Researcher: The target is the N-terminal domain of human VPS28: APGNKPELYEEVKLYKNAREREKYDNMAELFAVVKTMQALEKAYIKDCVSPSEYTAACSRLLVQYKAAFRQVQGSEISSIDEFCRKFRLDCPLAMERIKEDRPITIKD

The starting binder is a nanobody: AVQLQASGGGFVQPGGSLRLSCAASGFTVDIYYGGWFRQAPGKEREFVSYIFPSSGTTYYEDSVKGRFTISRDNSKNTVYLQMNSLRAEDTATYYCAARSYYSSSGGGSGFDYWGQGTQVTVSS

In silico complex, binder last:
Amino acid sequence: APGNKPELYEEVKLYKNAREREKYDNMAELFAVVKTMQALEKAYIKDCVSPSEYTAACSRLLVQYKAAFRQVQGSEISSIDEFCRKFRLDCPLAMERIKEDRPITIKD
Amino acid sequence: AVQLQASGGGFVQPGGSLRLSCAASGFTVDIYYGGWFRQAPGKEREFVSYIFPSSGTTYYEDSVKGRFTISRDNSKNTVYLQMNSLRAEDTATYYCAARSYYSSSGGGSGFDYWGQGTQVTVSS
């Protein structure tokens, strides 16, 4: 139907120059990392992954997050909270990990 | 030895309320209270609610969201679960869990201690 946003966004991405494509690819990576952190924390809270598996995965995701956010941060996006608002990303568990910058299993 | 005591269970009619408590004692390591789980006969243990140690942020299983409220009193080393609008499917033994931090000494696992359960029965 006219106005279906997924199709429109994909075609807009295809027509953009190389700089714009890289910008949206970076945003897509950040989005994916944050969603994965949310899912991992959920799995840990629900006792679906071992503490050691969770700790290793969360640590790796935090490293990935920092790299991804650095590539997105700029004049349009100044904070992760702003990114989440713009893309309607509701990941409060991931935000806790990002703020503390450590898996929940690790004490400061 | 670390001990967790869950209490507050009982028999209640549908629509009723109960407040569960989980008190901890005997600590010799860094421990934080994590969450509530429940297990009905013949079913696997399932997650109910969690409260994050530092921020106090709460998290709930979808089936209890809006009806149950988790809270914490750090001065008493106690976590509470306020259960409102109870339904027959909430009938279960409720367990609380406490975790030690994962440490370089290899001692912490993140889920070290489970309290003895308290029975909640919702029936007309």

Where do they meet?

Modeller: All structures and outcomes here are computed predictions, not assay results. Numbering is sequential along each chain, without an antibody scheme. The binder's framework meets target I45, K46 and D47, CDR2 reaches target L93 and E96, and CDR3 lies against target Y44 and the loop from T105 to K107.

Researcher: How does D30Y+Y101I+F111Y fare? Binder D30 forms a salt bridge with target K107, Y101 rests on that loop, and F111 grazes target P51.

Modeller: This candidate is predicted to bind worse, so the start remains our template, the best design so far. Its placement is too uncertain for contacts to explain why.

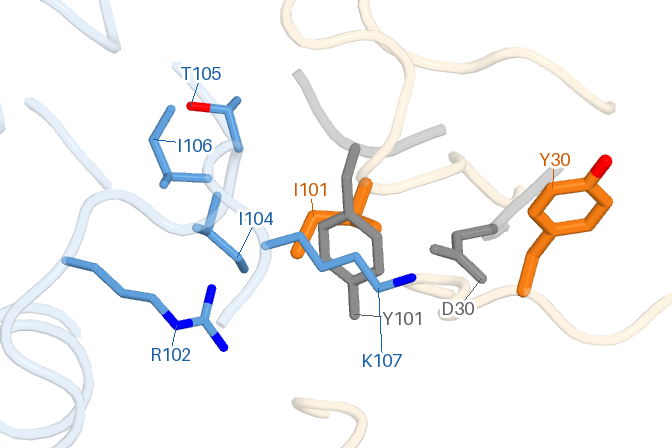
Y101I and D30Y, with old side chains gray, new ones orange, and target residues, including T105 and K107, blue. These views use one predicted model apiece and draw its polar contacts as dashes; a bond that most other predictions lack is treated as absent in the text.

Researcher: And G107S+G110A+F111Y? Binder G107 has no steady partner, while G110 and F111 brush target P51.

Modeller: It is predicted to improve binding and becomes the template. S107 grazes target P51. A110 sits against target Y44 and D47, its backbone hydrogen-bonding to the latter. Y111 contacts target I45 and D47 and bonds to I45's backbone. The added methyl and hydroxyl may anchor CDR3, though neither is isolated.

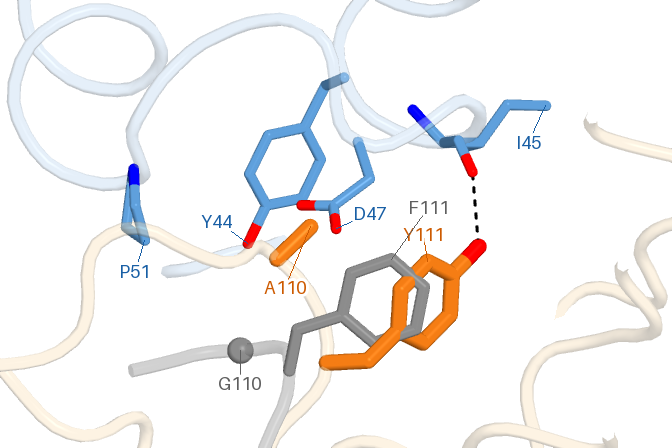
G110A and F111Y near target Y44, I45 and D47, with the old binder overlaid on the new pose.

Researcher: What about R99N+A110L? Binder R99 hydrogen-bonds to target Y44, which A110 also touches.

Modeller: Predicted binding is worse. The pose shifts, N99 has no stable contact, and L110 meets target Y44, I45 and I104. Losing arginine's reach or accommodating leucine's bulk could be responsible.

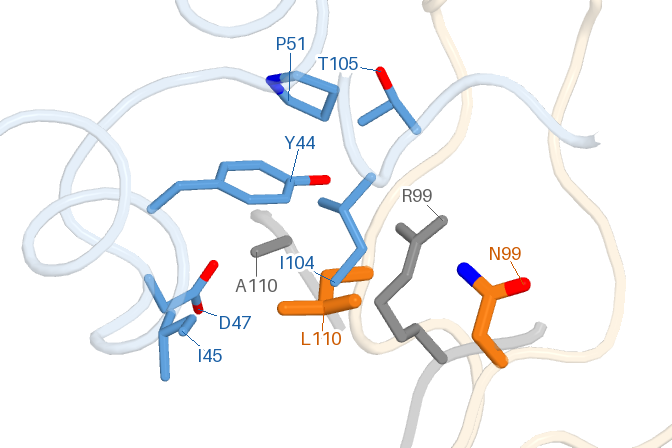
A110L and R99N near target Y44, I45 and I104.

Researcher: In T57R+S103W+Y111L, binder T57 starts out bonded to target E96, S103 is free, and Y111 holds target I45's backbone. What happens?

Modeller: The mutations are predicted to impair binding. In a shifted pose, R57 pairs with target E96 and W103 meets target K107, but L111 disengages. The new contacts apparently cannot replace the tyrosine's.

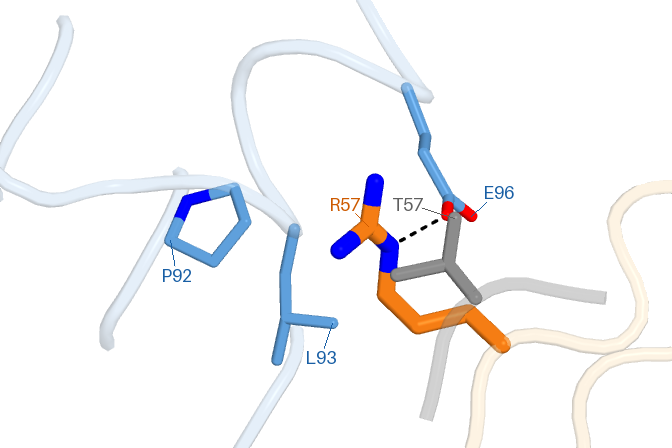
T57R beside target P92, L93 and E96.

Researcher: And Y32K+Y111F? Binder Y32 skims target I104, while Y111 lies against target I45 and D47.

Modeller: This candidate is predicted to bind far worse, with no reliable pose. Phenylalanine lacks the hydrogen-bonding hydroxyl, but the new lysine could also contribute.

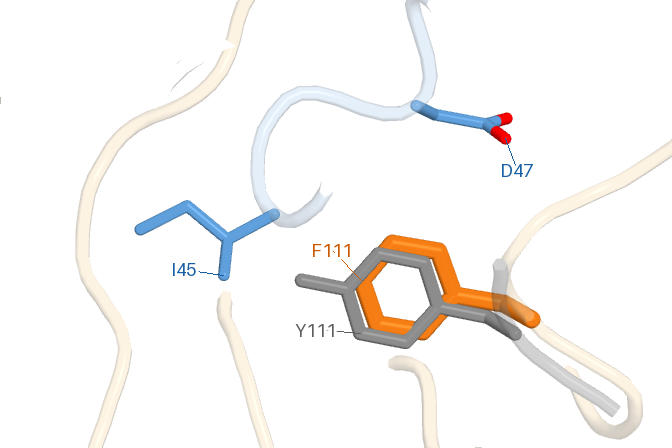
Y111F beside target I45 and D47.

Researcher: What of F52E+T57H+S103L? Binder F52 covers target L93, E96 and I104, T57 bonds to target E96, and S103 is unengaged.

Modeller: Predicted binding is about the same, so the template stays. E52 and H57 make only glancing contacts, and L103 none. The binder shifts, bringing its Y102 onto target K107 and its S104 onto target T105, which may compensate.

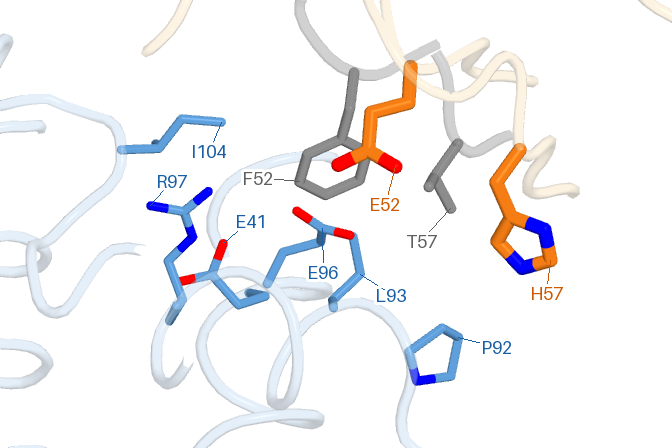
F52E and T57H near target P92, L93 and E96.

Researcher: And Y50A+S54H+T57Y? Binder Y50 rests on target I45, S54 grazes target E100, and T57 bonds to target E96.

Modeller: Little change in binding is predicted, and the template stays. A50 scarcely reaches target I45, H54 is free, and Y57 lies on target P92 and L93. The pose moves, letting binder Y32 bond to target R97 and E100, perhaps offsetting the losses.

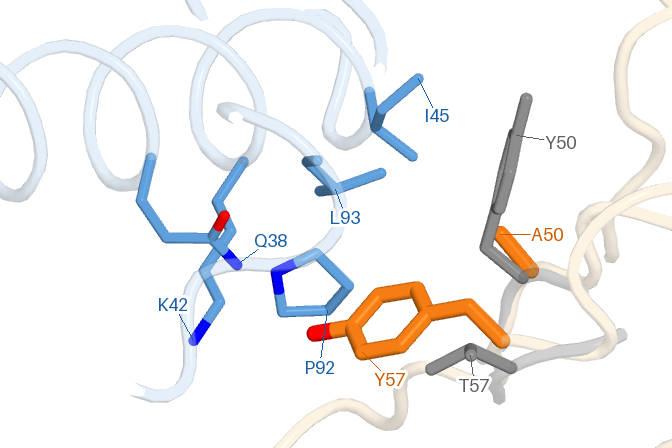
T57Y and Y50A near target I45, P92 and L93, with the old binder overlaid on the new pose.

Researcher: How about D30Y+Y59E+G108F? Binder D30 pairs with target K107, Y59 covers target K42, I45 and L93, and G108 skims target D47, S50 and P51.

Modeller: It is predicted to bind worse. E59 keeps those neighbours and pairs with target K42, Y30 disengages, and F108 only brushes target P51. Losing salt bridges to target K46, D47 and K107 probably outweighs the gain.

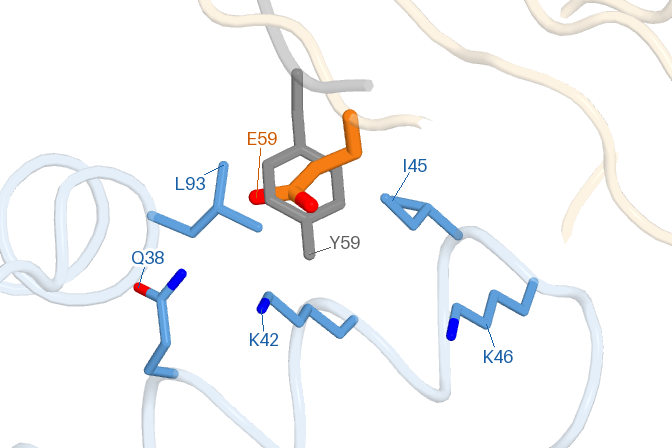
Y59E among target K42, I45, K46 and L93.

Researcher: And F52Y+S54N+S105L? Binder F52 covers target L93, E96 and I104, S54 grazes target E100, and S105 has no steady partner.

Modeller: This candidate is predicted to bind far better and becomes the template. Y52 keeps that packing and hydrogen-bonds to target E41, while N54 stays peripheral. L105 settles on target S52, T55 and T105, and binder G106 bonds to target S52's backbone. Both the hydroxyl and the new nonpolar packing plausibly help.

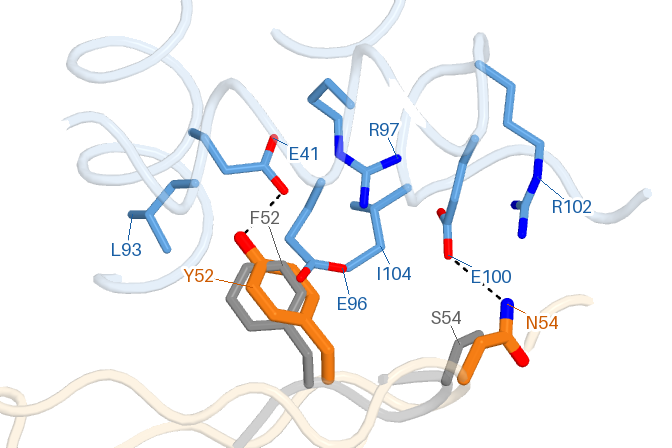
F52Y and S54N near target E41, L93, E96 and E100.

Researcher: What does D30S+Y32S+Y101S do? Binder D30 now only brushes target K107, Y32 is free, and Y101 rests on target T105 and K107.

Modeller: It leaves predicted binding essentially unchanged and is not kept. S30 and S32 lack partners, and S101 grazes target K107. The replaced side chains seem dispensable in this template.

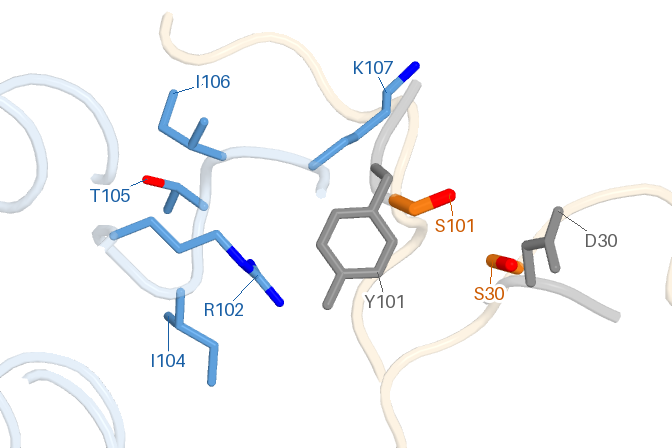
Y101S and D30S near target T105 and K107.

Researcher: And D30S+N54D+L105S? Binder D30 skims target K107, N54 skims target E100 and R102, and L105 covers target S52, T55 and T105.

Modeller: Together they are predicted to impair binding. S30 is free, D54 sits near target E100, and S105 touches target P51 instead. Repulsion between the acids is a plausible cause, possibly alongside lost leucine packing.

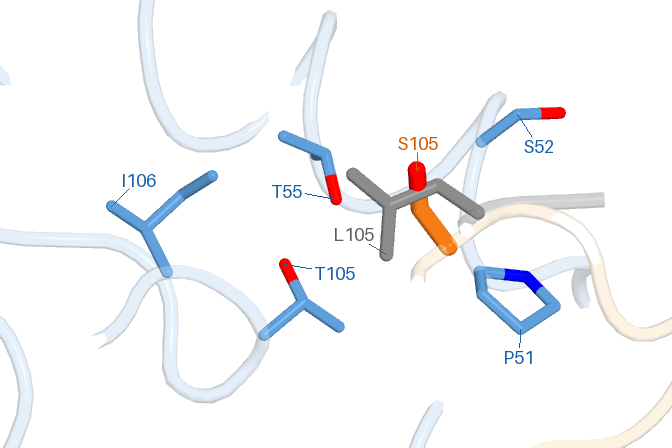
L105S near target P51, S52, T55 and T105.

Researcher: What about P53M+Y101S? Binder P53 has no stable contact, and Y101 lies on target T105 and K107.

Modeller: Binding is predicted to improve, making this the template. M53 has no partner, but S101 hydrogen-bonds to target K107. Binder Y32 engages target R102 and I104, while binder Y52 leaves target E41. Since Y101S appeared earlier without a gain, the benefit may depend on retaining Y32 or replacing the rigid proline.

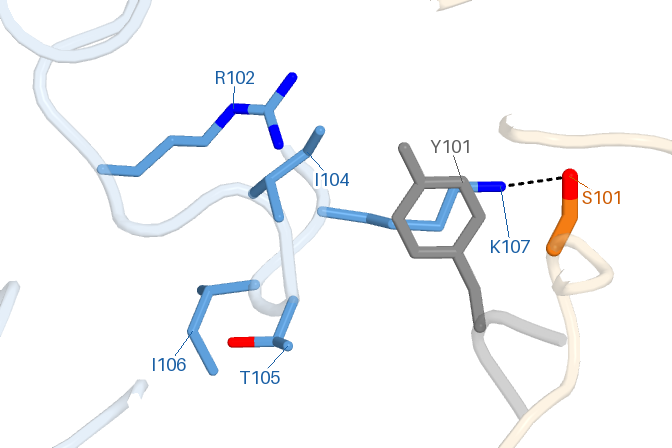
Y101S near target R102, I104, T105 and K107.

Researcher: And Y50L+Y59F+L105H? Both binder tyrosines touch target I45 and L93, Y59 also bonds to target K42, and L105 covers target P51, T55 and T105.

Modeller: The candidate is predicted to bind worse. L50 retains only target I45, F59 loses the hydrogen bond, and H105 disengages. The pose shifts, taking binder Y32 off target R102 and I104, so several losses may add up.

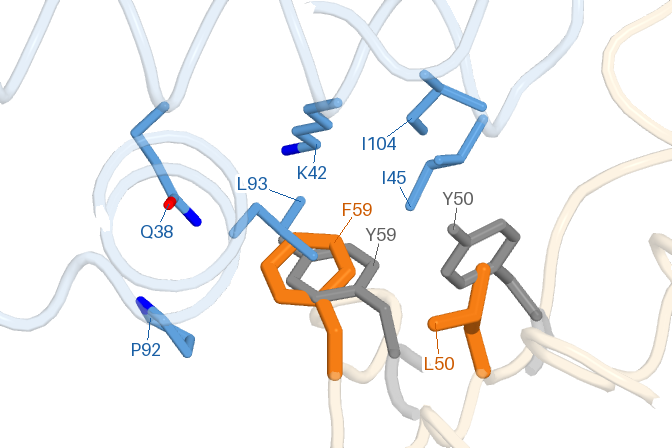
Y59F and Y50L near target K42, I45 and L93.

Researcher: How does Y32S+L105Y+Y111F compare? Binder Y32 bonds to target R102 and I104, L105 covers target P51, T55 and T105, and Y111 bonds to target I45.

Modeller: Far worse binding is predicted. S32 merely grazes target I104, Y105 meets target T55 and I106, and F111 touches target I45 without bonding. Removing hydrogen bonds on both sides of the site is the likely cost.

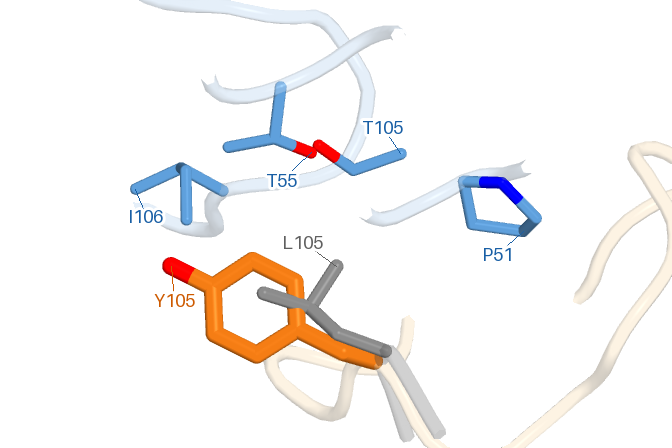
L105Y near target P51, T55 and I106.

Researcher: And L105S+S109H? Binder L105 occupies that same patch, and S109 hydrogen-bonds to target D47.

Modeller: Predicted binding holds about level, so the template stays. S105 loses contact, while H109 keeps the bond and adds packing against target D47. Either histidine compensates, or leucine matters less than its contacts suggest.

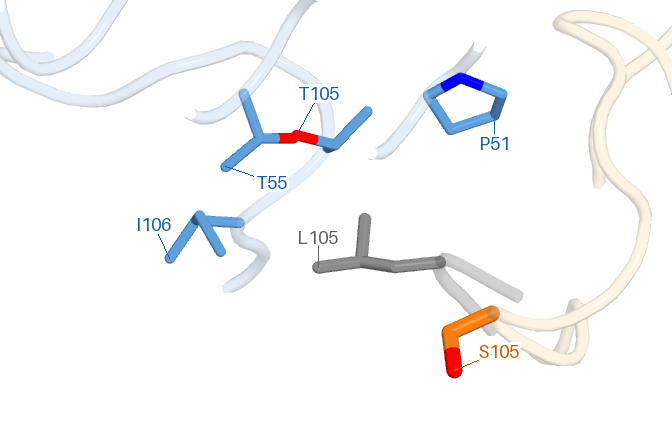
L105S near target P51, T55 and T105.

Researcher: What of Y50G+S55R+Y59E? Binder Y50 and Y59 cover target I45 and L93, Y59 bonds to target K42, and S55 to target E96.

Modeller: These are predicted to impair binding greatly. G50 hardly reaches target I45, and E59 leaves it while pairing with target K42. R55 pairs with target E100 but approaches the positive target K99. Salt bridges seem a poor exchange for aromatic packing here.

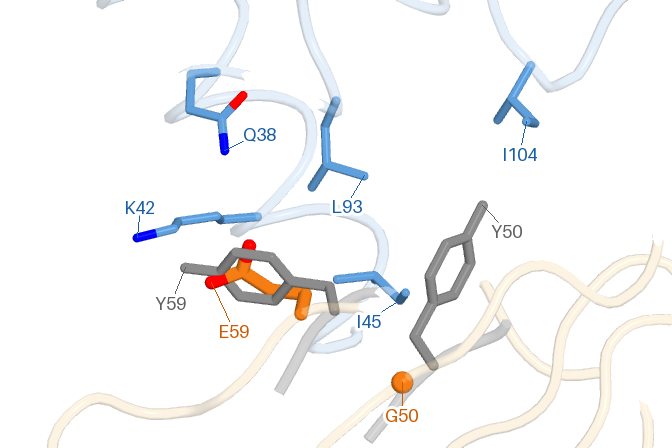
Y59E and Y50G near target K42, I45 and L93.

Researcher: And L105Y+A110G? Binder L105 rests on target P51, T55 and T105, and A110 on target Y44 and D47.

Modeller: This pair is predicted to bind worse. Y105 bonds to the target backbone at T105 and K107 but leaves target P51 and T55. G110 keeps its backbone bond to target D47 without alanine's packing. The missing methyl and a looser loop may explain it.

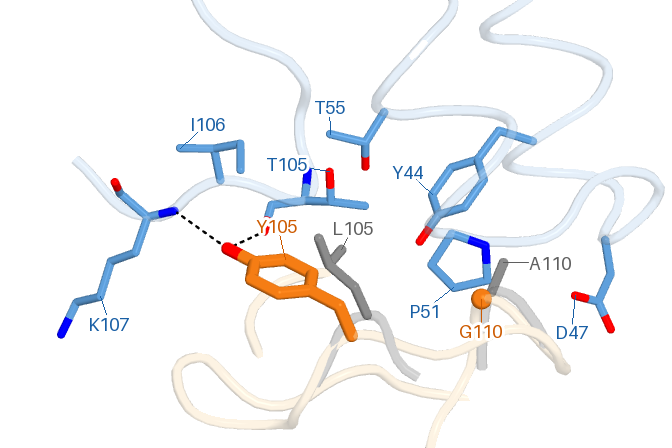
L105Y and A110G near target Y44, D47, T105 and K107.

Researcher: How about Y52L+G108M+Y111W? Binder Y52 bonds to target E100 and R102, G108 skims target S50 and P51, and Y111 engages target I45 and D47.

Modeller: They are predicted to impair binding. L52 touches only target E96, and M108 grazes target P51. W111 keeps the bond to target I45's backbone but loses the packing, suggesting that fit matters alongside hydrogen bonding.

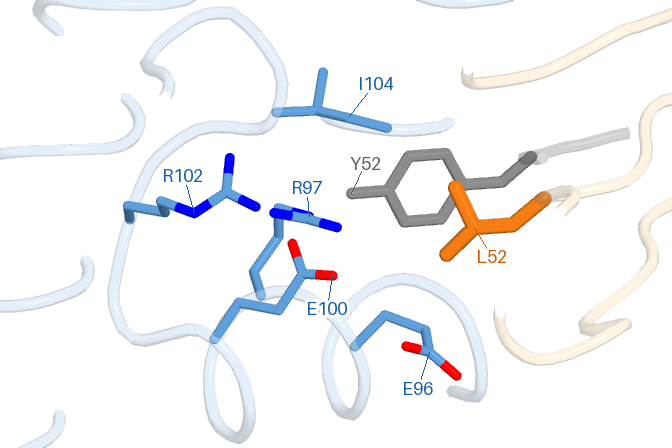
Y52L near target E96, E100 and R102.

Researcher: Which design is best overall?

Modeller: The template carrying F52Y+P53M+S54N+Y101S+S105L+G107S+G110A+F111Y, which has a confidently modelled interface and is predicted to bind far better than the start: AVQLQASGGGFVQPGGSLRLSCAASGFTVDIYYGGWFRQAPGKEREFVSYIYMNSGTTYYEDSVKGRFTISRDNSKNTVYLQMNSLRAEDTATYYCAARSSYSSLGSGSAYDYWGQGTQVTVSS

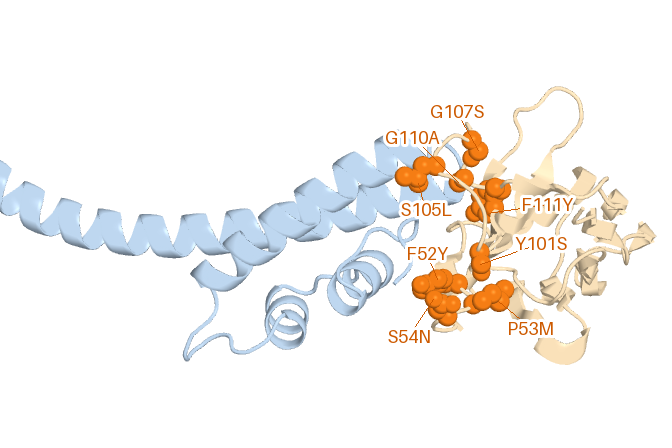
The final complex, with the target pale blue, the binder pale orange, and side chains that differ from the start as orange spheres.

Researcher: What does this target want from a binder?

Modeller: The predictions favor tyrosines that both pack and hydrogen-bond, although grouped mutations leave individual credit uncertain. The clearest case is binder Y111, with a small A110 beside it, against target Y44, I45 and D47. Every candidate replacing either is predicted to bind worse.

They also favor binder Y50 and Y59 over the hydrophobic target I45 and L93, and, in the final pose, binder Y32 and Y52 around target R102 and I104. Small polar binder residues S55, T57 and S101 bond to target E96 or K107, while framework F37, F47 and E61 surround target K46. Binder L105 suits the patch around target T55, though candidates lacking it, or the ring at binder 50 or 52, sometimes hold level.

The predictions disfavor trading aromatic packing for salt bridges, as with glutamate at binder 59, and placing like charges near target K99 or E100.